Tuning a minibinder against NirD

The target is NirD, the small subunit of nitrite reductase from Actinomycetes.

Target sequence: MTLTIPERTASAATAPTSATATATTTATETATAEPAAVGWFPVCEADALEPEWGEAVLVEGRQIALVLAAPGELYAVDHRDPVMGAYVMARGIVGSRGERATIASPLLKQVYDLQTGACLDDPSLALSTYRTRVVGGMIEIEIAA

Starting minibinder, 77 residues: SWERVPIEELPPELVEMIEEEFKGPPAIFKAYRKGDEILLSLIFNGDRYEVSVEFEYDENGNPVFPKSSLRIRRRER

The predicted pose of the binder on its target:
């Protein structure tokens, strides 16, 4: 087990530059000519998730529900329930409707398609979705500016 | 034993303390509580860390203020 001593005081750190004070600067630091650049952030080991369960992660200031619907079927959606505004989606009921993996809000029973984020019974409701990948055994989530 | 603390229930002050120590926002995946101690698993710049801290709690079980500094331990894979 390796122990890394943190830097002495946070006061020795320069204040975030004005460029880092905005959420969009992460997406633009790559200097690409394409639409705002995205970042991939490791959040946990792939084997830390259980099938048919969600886990919430805090990454880049966002609370994201990371859902393993079945082996090899990994999804990332907003943790925030868009109807009630409560951060509960990772505790939703994982299921399916036909071949579509779903998660039902634990509060109000709305069912969302995990791939698209769309509410199956109410087109005005959706969860934001985030791309995921596994690199070197780590789950990474794409965060755009 | 350790009980899960939902990410949405982490004290905002704790998240701020962590971001100041690491000079940026680590990814936080799981948090646990035992007594006054909160233990977190987090990732910063691809490295894994365990971070613990003790908090004072109110009558309702809500964390109020830190009673210790952060203890940070880097994890091997």
């Amino acid at each position: 087990m390796t122990l890394t001593i943190p830097e002495r005081t946070a006061s020795a750190a320069t204040a975030p530059t004005s460029a880092t004070a905005t959420a969009t600067t992460t997406a633009t630091e790559t200097a690409t000519a394409e639409p705002a650049a995205v970042g991939w952030f490791p959040v946990c080991e792939a084997d830390a998730l259980e099938p048919e369960w969600g886990e919430a992660v805090l990454v880049e200031g966002r609370q994201i529900a990371l859902v393993l619907a079945a082996p090899g079927e990994l999804y990332a959606v907003d943790h925030r329930d868009p109807v009630m505004g409560a951060y509960v989606m990772a505790r939703g009921i994982v299921g399916s409707r036909g071949e579509r993996a779903t998660i039902a809000s634990p509060l109000l029973k709305q069912v969302y398609d995990l791939q698209t984020g769309a509410c199956l019974d109410d087109p005005s409701l959706a969860l934001s979705t985030y791309r995921t990948r596994v690199v070197g055994g780590m789950i990474e989530i794409e965060i755009a500016a | 034993s350790w009980e899960r603390v939902p990410i949405e229930e982490l004290p905002p002050e704790l998240v701020e303390m962590i971001e100041e120590e690491f000079k940026g926002p680590p990814a936080i995946f799981k948090a646990y509580r035992k007594g006054d101690e909160i233990l977190l698993s987090l990732i910063f710049n691809g490295d894994r860390y365990e971070v613990s801290v003790e908090f004072e709690y109110d009558e309702n079980g809500n964390p109020v203020f830190p009673k210790s500094s952060l203890r940070i331990r880097r994890r091997e894979r």

Nothing here was measured in a lab: every structure and every outcome is a computer prediction.

In round 1, Glu9Asp likely leaves complex formation unaffected. The substitution shortens an acidic side chain in a binder loop while keeping its charge. The binder is modelled in a different pose, but neither residue makes lasting contact with the target. The starting design remains the parent sequence, the best so far and the one on which the next substitution is made.

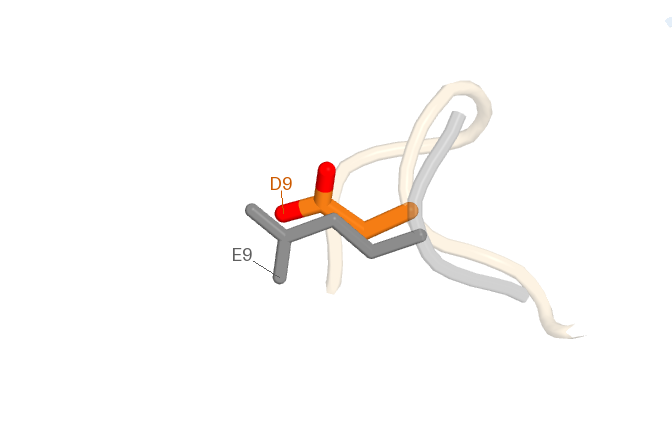
Binder substitution Glu9Asp, with the old side chain in gray and the new one in orange; target residues, blue in the close-ups, are too distant to appear here. Each close-up shows one of several predicted models, with close polar atoms joined by dashes; the text goes by what most predictions agree on, which may be fewer bonds.

Round 2 tries Phe29Tyr: a worse binder, by prediction. Phe29, on the binder's first strand, lies against the target's Cys44, Ala48, Leu49, Glu55 and Val57. Tyrosine keeps only Cys44 and Val57 as the binder shifts and its Arg48 settles against target Glu45. The added hydroxyl may be hard to accommodate on this largely nonpolar patch. Phe29 stays.

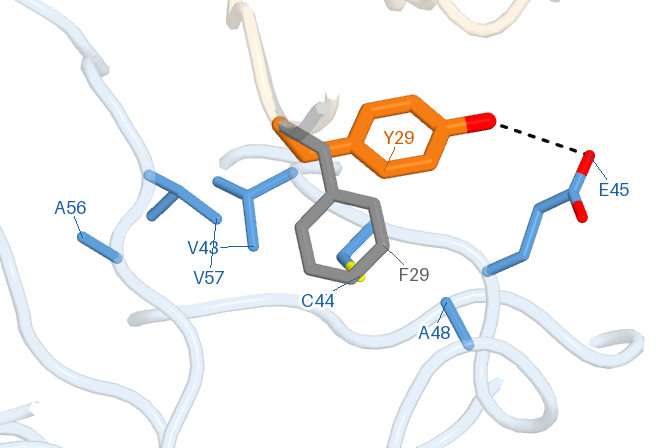
Phe29Tyr beside the target's Cys44, Ala48 and Val57.

In round 3, the predicted binding call for Phe29Arg is a large loss. The variant cannot be placed reliably on the target, so there are no new contacts to inspect. A flexible, charged side chain is presumably a poor stand-in for a ring that covers the target's Cys44, Leu49 and Val57, and the substitution is dropped.

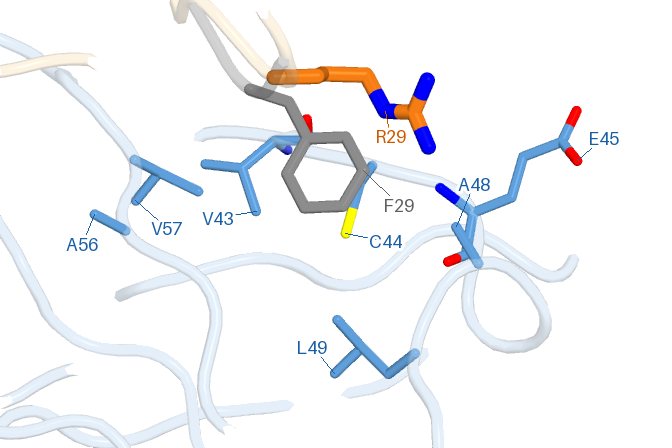
Phe29Arg with target residues Cys44, Ala48, Leu49 and Val57.

For round 4, the model suggests that Glu8Val leaves affinity far lower than before. From its binder loop, Glu8 forms a hydrogen bond with the target's His79, rests against Tyr87 and makes a salt bridge with Arg91. Valine can supply neither polar interaction, which may be why no trustworthy bound arrangement emerges. The parent sequence keeps Glu8.

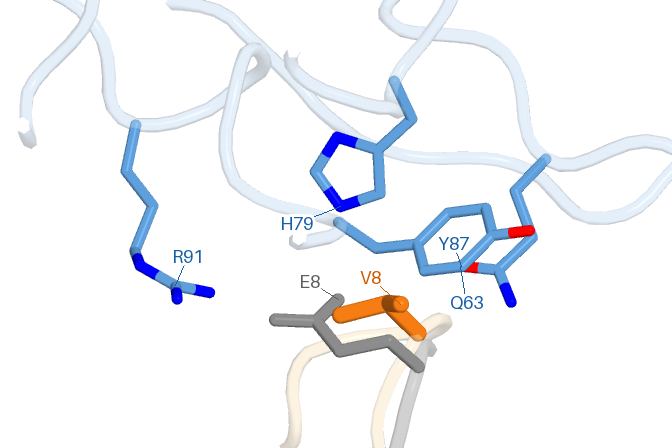
Glu8Val with the target's Gln63, His79, Tyr87 and Arg91.

In round 5, the predicted affinity of the Ile28Trp variant comes out far behind that of the parent sequence. Ile28, on the binder's first strand, holds target Leu58 through both side-chain packing and a hydrogen bond between the backbones. The variant's placement is uncertain, but a bulky indole could plausibly keep those backbones from meeting. Ile28 is retained.

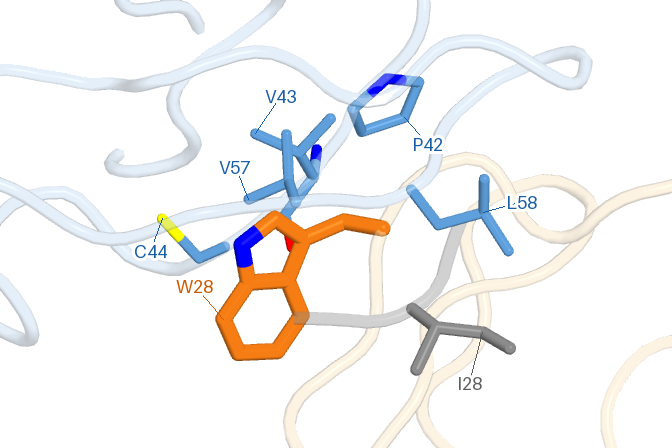
Ile28Trp near target residues Val43, Val57 and Leu58.

In round 6, Glu8Met likely disfavors complex formation, and strongly. Methionine has roughly the reach of glutamate without its charge, and the model finds no convincing way to dock this variant. Length alone seems insufficient for the target's His79 and Arg91, so the parent sequence is unchanged.

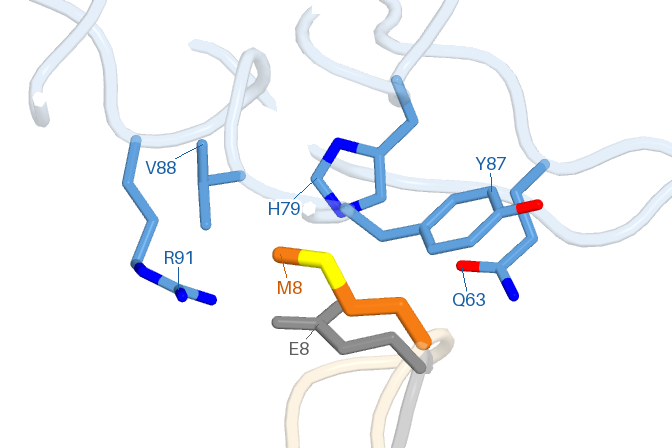
Glu8Met alongside the target's His79, Tyr87 and Arg91.

Round 7 brings Ala27Ser: no real change in predicted binding. Ala27, on the binder's first strand, sits against the target's Val43 and Val59. In a shifted pose, serine keeps Val43, gives up Val59 and forms a hydrogen bond to the backbone of target Pro42. The new bond may roughly pay for the lost packing. The substitution is not carried forward.

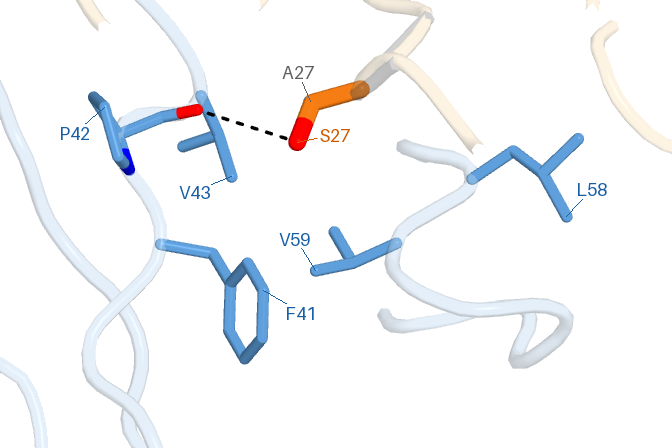
Ala27Ser among target residues Pro42, Val43 and Val59.

In round 8, the computed binding call for Arg74Tyr is a loss. Neither residue at this position on the binder's fifth strand touches the target consistently, but the pose moves. Binder Ile43 gains contact with target Cys44, and binder Arg77 with target Glu45, while binder Phe29 loses the target's Ala48, Leu49 and Glu55. The cost may therefore be indirect, through poorer seating of that ring. Arg74 stays.

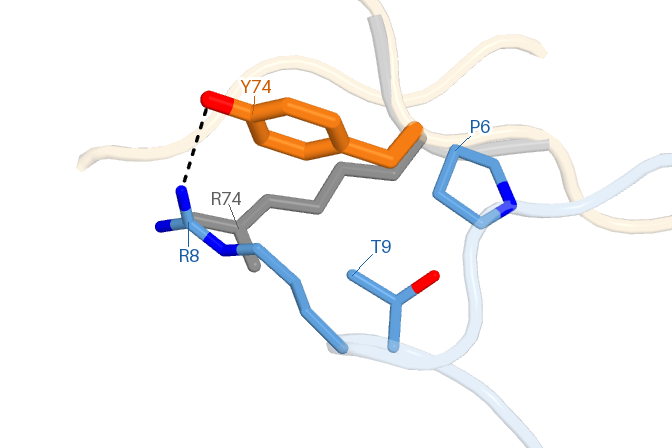
Arg74Tyr with the target's Pro6, Arg8 and Thr9.

For round 9, the model suggests that Ile43Asn leaves affinity higher than before. Ile43, on the binder's second strand, contacts the target's Pro42, Val43 and Met138, and asparagine keeps Pro42 and Val43. As the binder shifts, its Phe29 picks up target Val43 but leaves Ala48 and Leu49, and its Ala27 leaves target Val59. These contacts do not readily explain the gain, though a slightly smaller, polar side chain may sit more comfortably here. Asn43 enters the parent sequence.

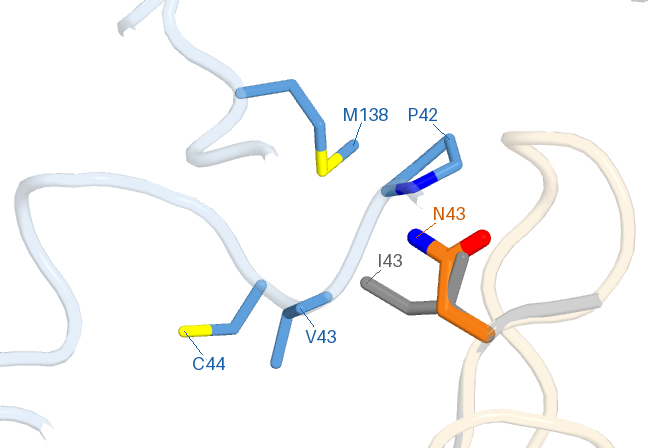
Ile43Asn beside target residues Pro42, Val43, Cys44 and Met138.

In round 10, the predicted affinity of the Glu9Asp variant, set against this new parent sequence, comes out ahead. The binder's loop glutamate has no persistent partner, and aspartate only grazes the target's Leu3 and Thr9 in a shifted pose, too little to account for the result. The same substitution was neutral in round 1, so its effect may depend on Asn43. Asp9 is carried forward.

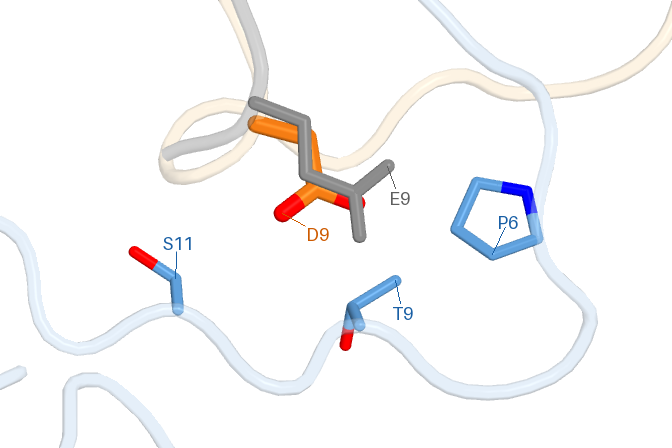
Glu9Asp with the target's Pro6, Thr9 and Ser11.

In round 11, Glu8Asp likely disfavors complex formation by a wide margin. Aspartate still leans on target Tyr87, but it loses both the hydrogen bond and packing with His79, along with the salt bridge to Arg91. The charge is the same and the side chain just one carbon shorter, which suggests that reach matters as well as charge. Glu8 remains.

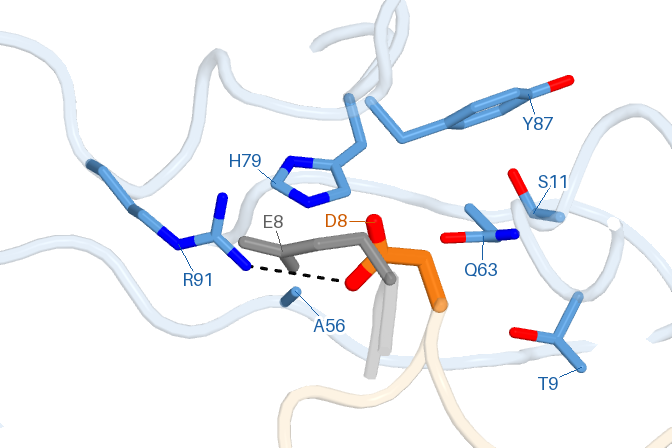
Glu8Asp shown with target residues His79, Tyr87 and Arg91.

Round 12 tests Asn43Tyr: a much worse binder in the prediction. Where asparagine rests on the target's Pro42 and Val43, tyrosine meets Val43, Cys44 and Met138, and the binder takes up a different pose. The large ring probably fits only by displacing the binder from a more favorable position. The parent sequence keeps Asn43.

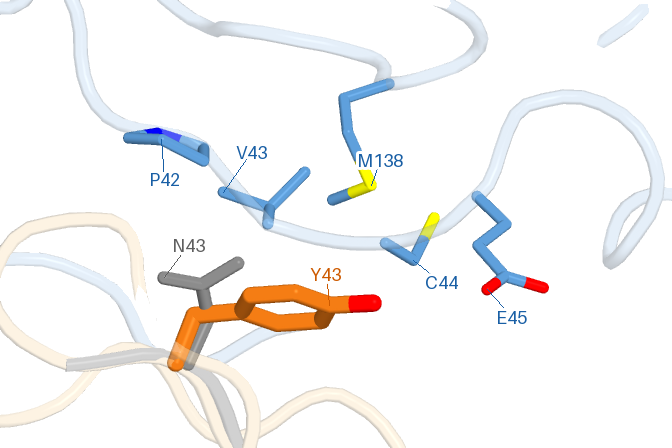
Asn43Tyr near the target's Pro42, Val43, Cys44 and Met138.

In round 13, the predicted binding call for Ile28Pro is a heavy loss. No dependable structure of the complex emerges. Proline lacks a backbone amide hydrogen and tends to distort strands, so it would be expected to disturb the binder's backbone pairing with target Leu58. The substitution is discarded.

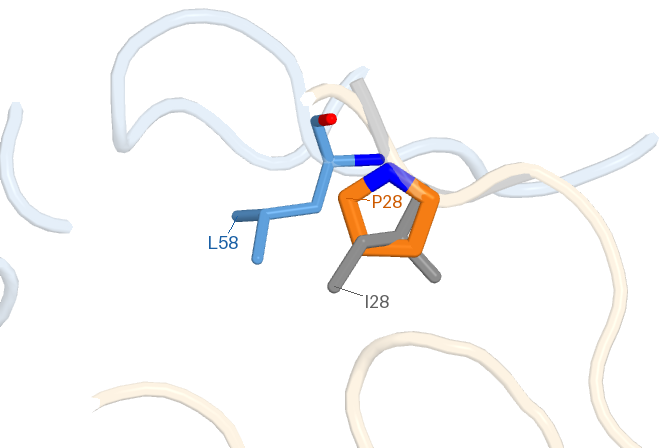
Ile28Pro next to target Leu58.

For round 14, the model suggests that Phe29Pro leaves affinity much lower than before. In the current parent sequence, the binder's Phe29 covers the target's Val43, Cys44 and Val57, whereas the proline variant has no well-defined position on the target. Losing the aromatic surface and kinking the first strand could both contribute. Phe29 is kept.

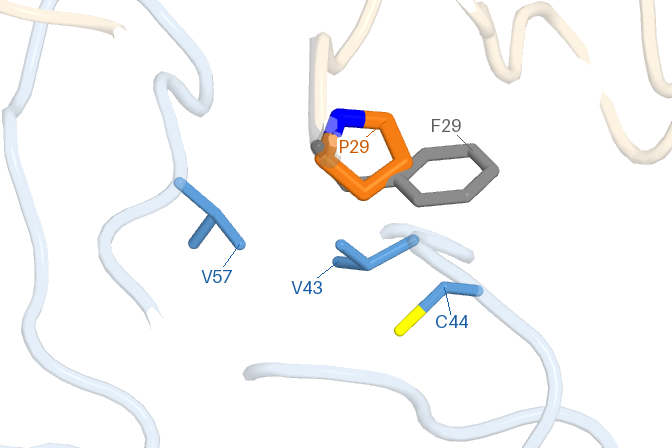
Phe29Pro with target residues Val43, Cys44 and Val57.

In round 15, the predicted affinity of the Arg48Met variant comes out far ahead of the parent sequence's. Arg48, on the binder's third strand, forms a salt bridge with target Glu45. Methionine instead nestles against the target's Cys44 and Met138, with the binder in a different pose. Covering these sulfur-containing side chains with a flexible, nonpolar one is plausibly worth more than the old charge pair, and Glu45 has a salt-bridge partner in this variant anyway, the binder's Arg75. Met48 joins the parent sequence.

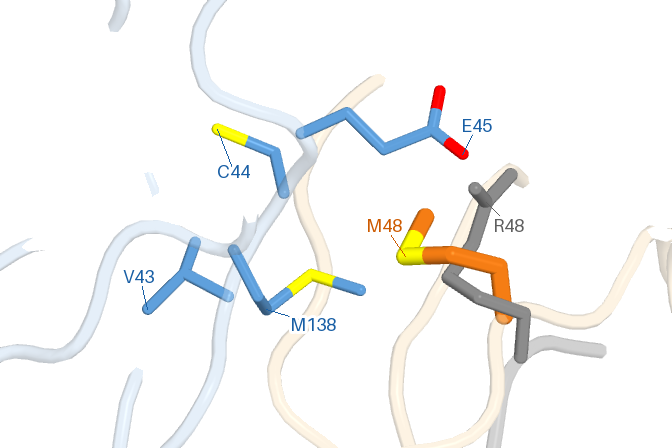
Arg48Met beside the target's Cys44, Glu45 and Met138.

In round 16, Glu8Tyr likely works strongly against complex formation. Tyrosine keeps contact with target Tyr87 but makes neither the hydrogen bond to His79 nor the salt bridge to Arg91. The binder also shifts, and its Ile7 comes away from target Ala56. Contact between aromatic residues apparently cannot replace the polar interactions, and Glu8 stays.

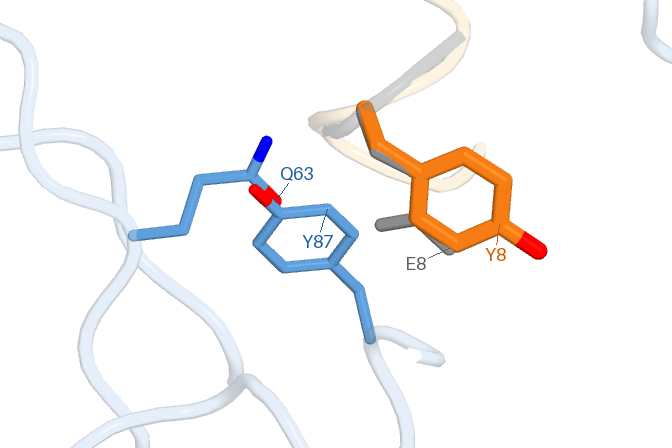
Glu8Tyr with target residues Gln63 and Tyr87.

Round 17 tries Glu3Gln: essentially no change in expected binding. Glu3 lies in a binder loop with no regular contact to the target, and glutamine merely brushes target Thr9 as the pose shifts. The negative charge here seems to matter little, and the parent sequence is left as it is.

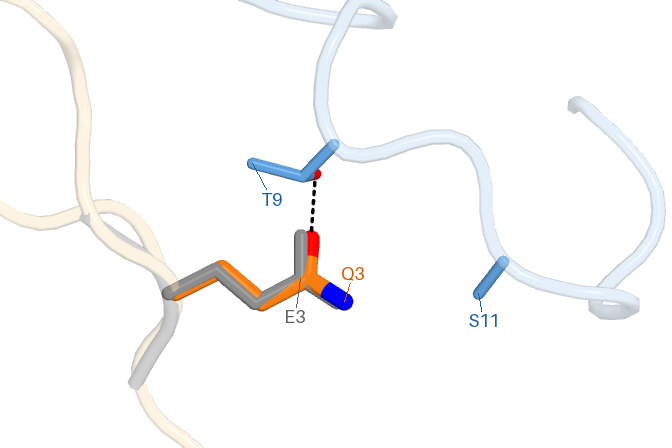
Glu3Gln near the target's Thr9 and Ser11.

In round 18, the computed binding call for Asn43Ile, a return to the starting residue, is a loss. Isoleucine keeps the target's Pro42 and Val43 and adds Cys44 and Met138. In the shifted pose, binder Ala27 gains target Val59 and binder Phe29 gains target Val57, while binder Met48 trades target Cys44 for Glu45. Isoleucine may compete with Met48 for the same patch, although that cannot be the whole reason, since asparagine was also preferred before Met48 arrived. Asn43 is retained.

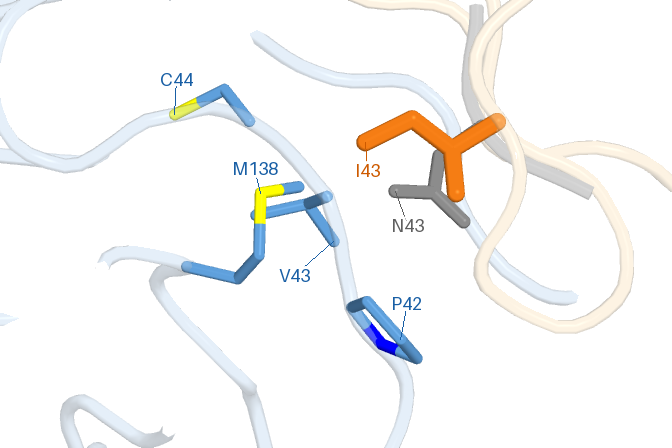
Asn43Ile among target residues Pro42, Val43, Cys44 and Met138.

For round 19, the model suggests that Glu8Trp leaves affinity far lower than before. With the binder shifted, tryptophan lies against the target's Ala56, His79 and Arg91, but the hydrogen bond and salt bridge are gone, as is the contact with Tyr87. Reaching these residues appears to be of little use without a carboxylate to pair with them. The substitution is dropped.

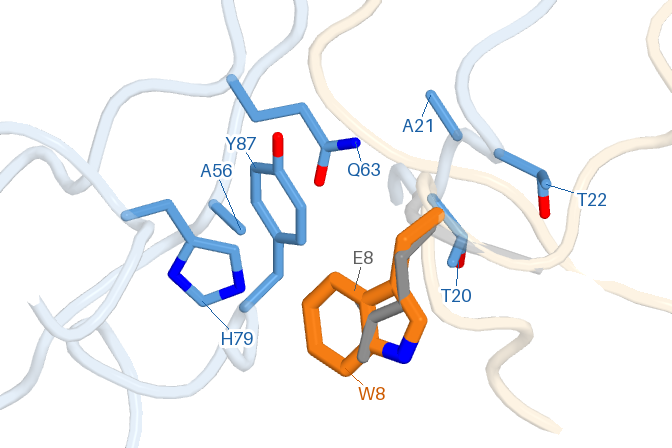
Glu8Trp with the target's Ala56, Gln63, His79 and Tyr87.

The best design overall is the one from round 15, carrying Glu9Asp, Ile43Asn and Arg48Met. It is predicted to bind far better than the starting design, and its interface is modelled with confidence.

Final sequence: SWERVPIEDLPPELVEMIEEEFKGPPAIFKAYRKGDEILLSLNFNGDMYEVSVEFEYDENGNPVFPKSSLRIRRRER

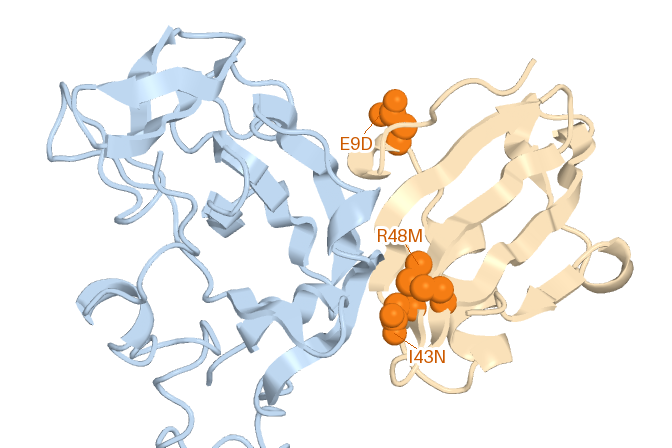
The whole final complex, with the target in pale blue, the binder in pale orange and the side chains from Glu9Asp, Ile43Asn and Arg48Met as orange spheres.

For this target, the predictions favor a glutamate at binder position 8, apparently because it has both the charge and the length to engage the target's His79 and Arg91. They also favor an undisturbed first strand, with Ile28 paired to target Leu58 and Phe29 lying on the largely nonpolar surface around target Cys44. At binder position 48, a methionine against the target's Cys44 and Met138 is strongly preferred to an arginine aimed at Glu45. At position 43, a compact, polar asparagine on the target's Pro42 and Val43 does better than isoleucine or tyrosine, even though those touch more of the target.

Other binder positions are less demanding or less well understood. Position 27 accepts alanine or serine, position 3 accepts glutamate or glutamine, and aspartate at position 9 helps alongside Asn43 for no clear structural reason. The binder's Arg4 and Arg75 pair with the target's Glu55 and Glu45, and its Ile7 and Val15 help cover target Leu58, but none of these was varied, so their importance is untested.

The predictions argue against shorter, aliphatic or aromatic replacements for Glu8, proline at position 28 or 29, tryptophan's bulk at 28, and a hydroxyl or positive charge at 29. They also call for care outside the direct contacts, where a substitution such as Arg74Tyr can change how the key residues sit on the target.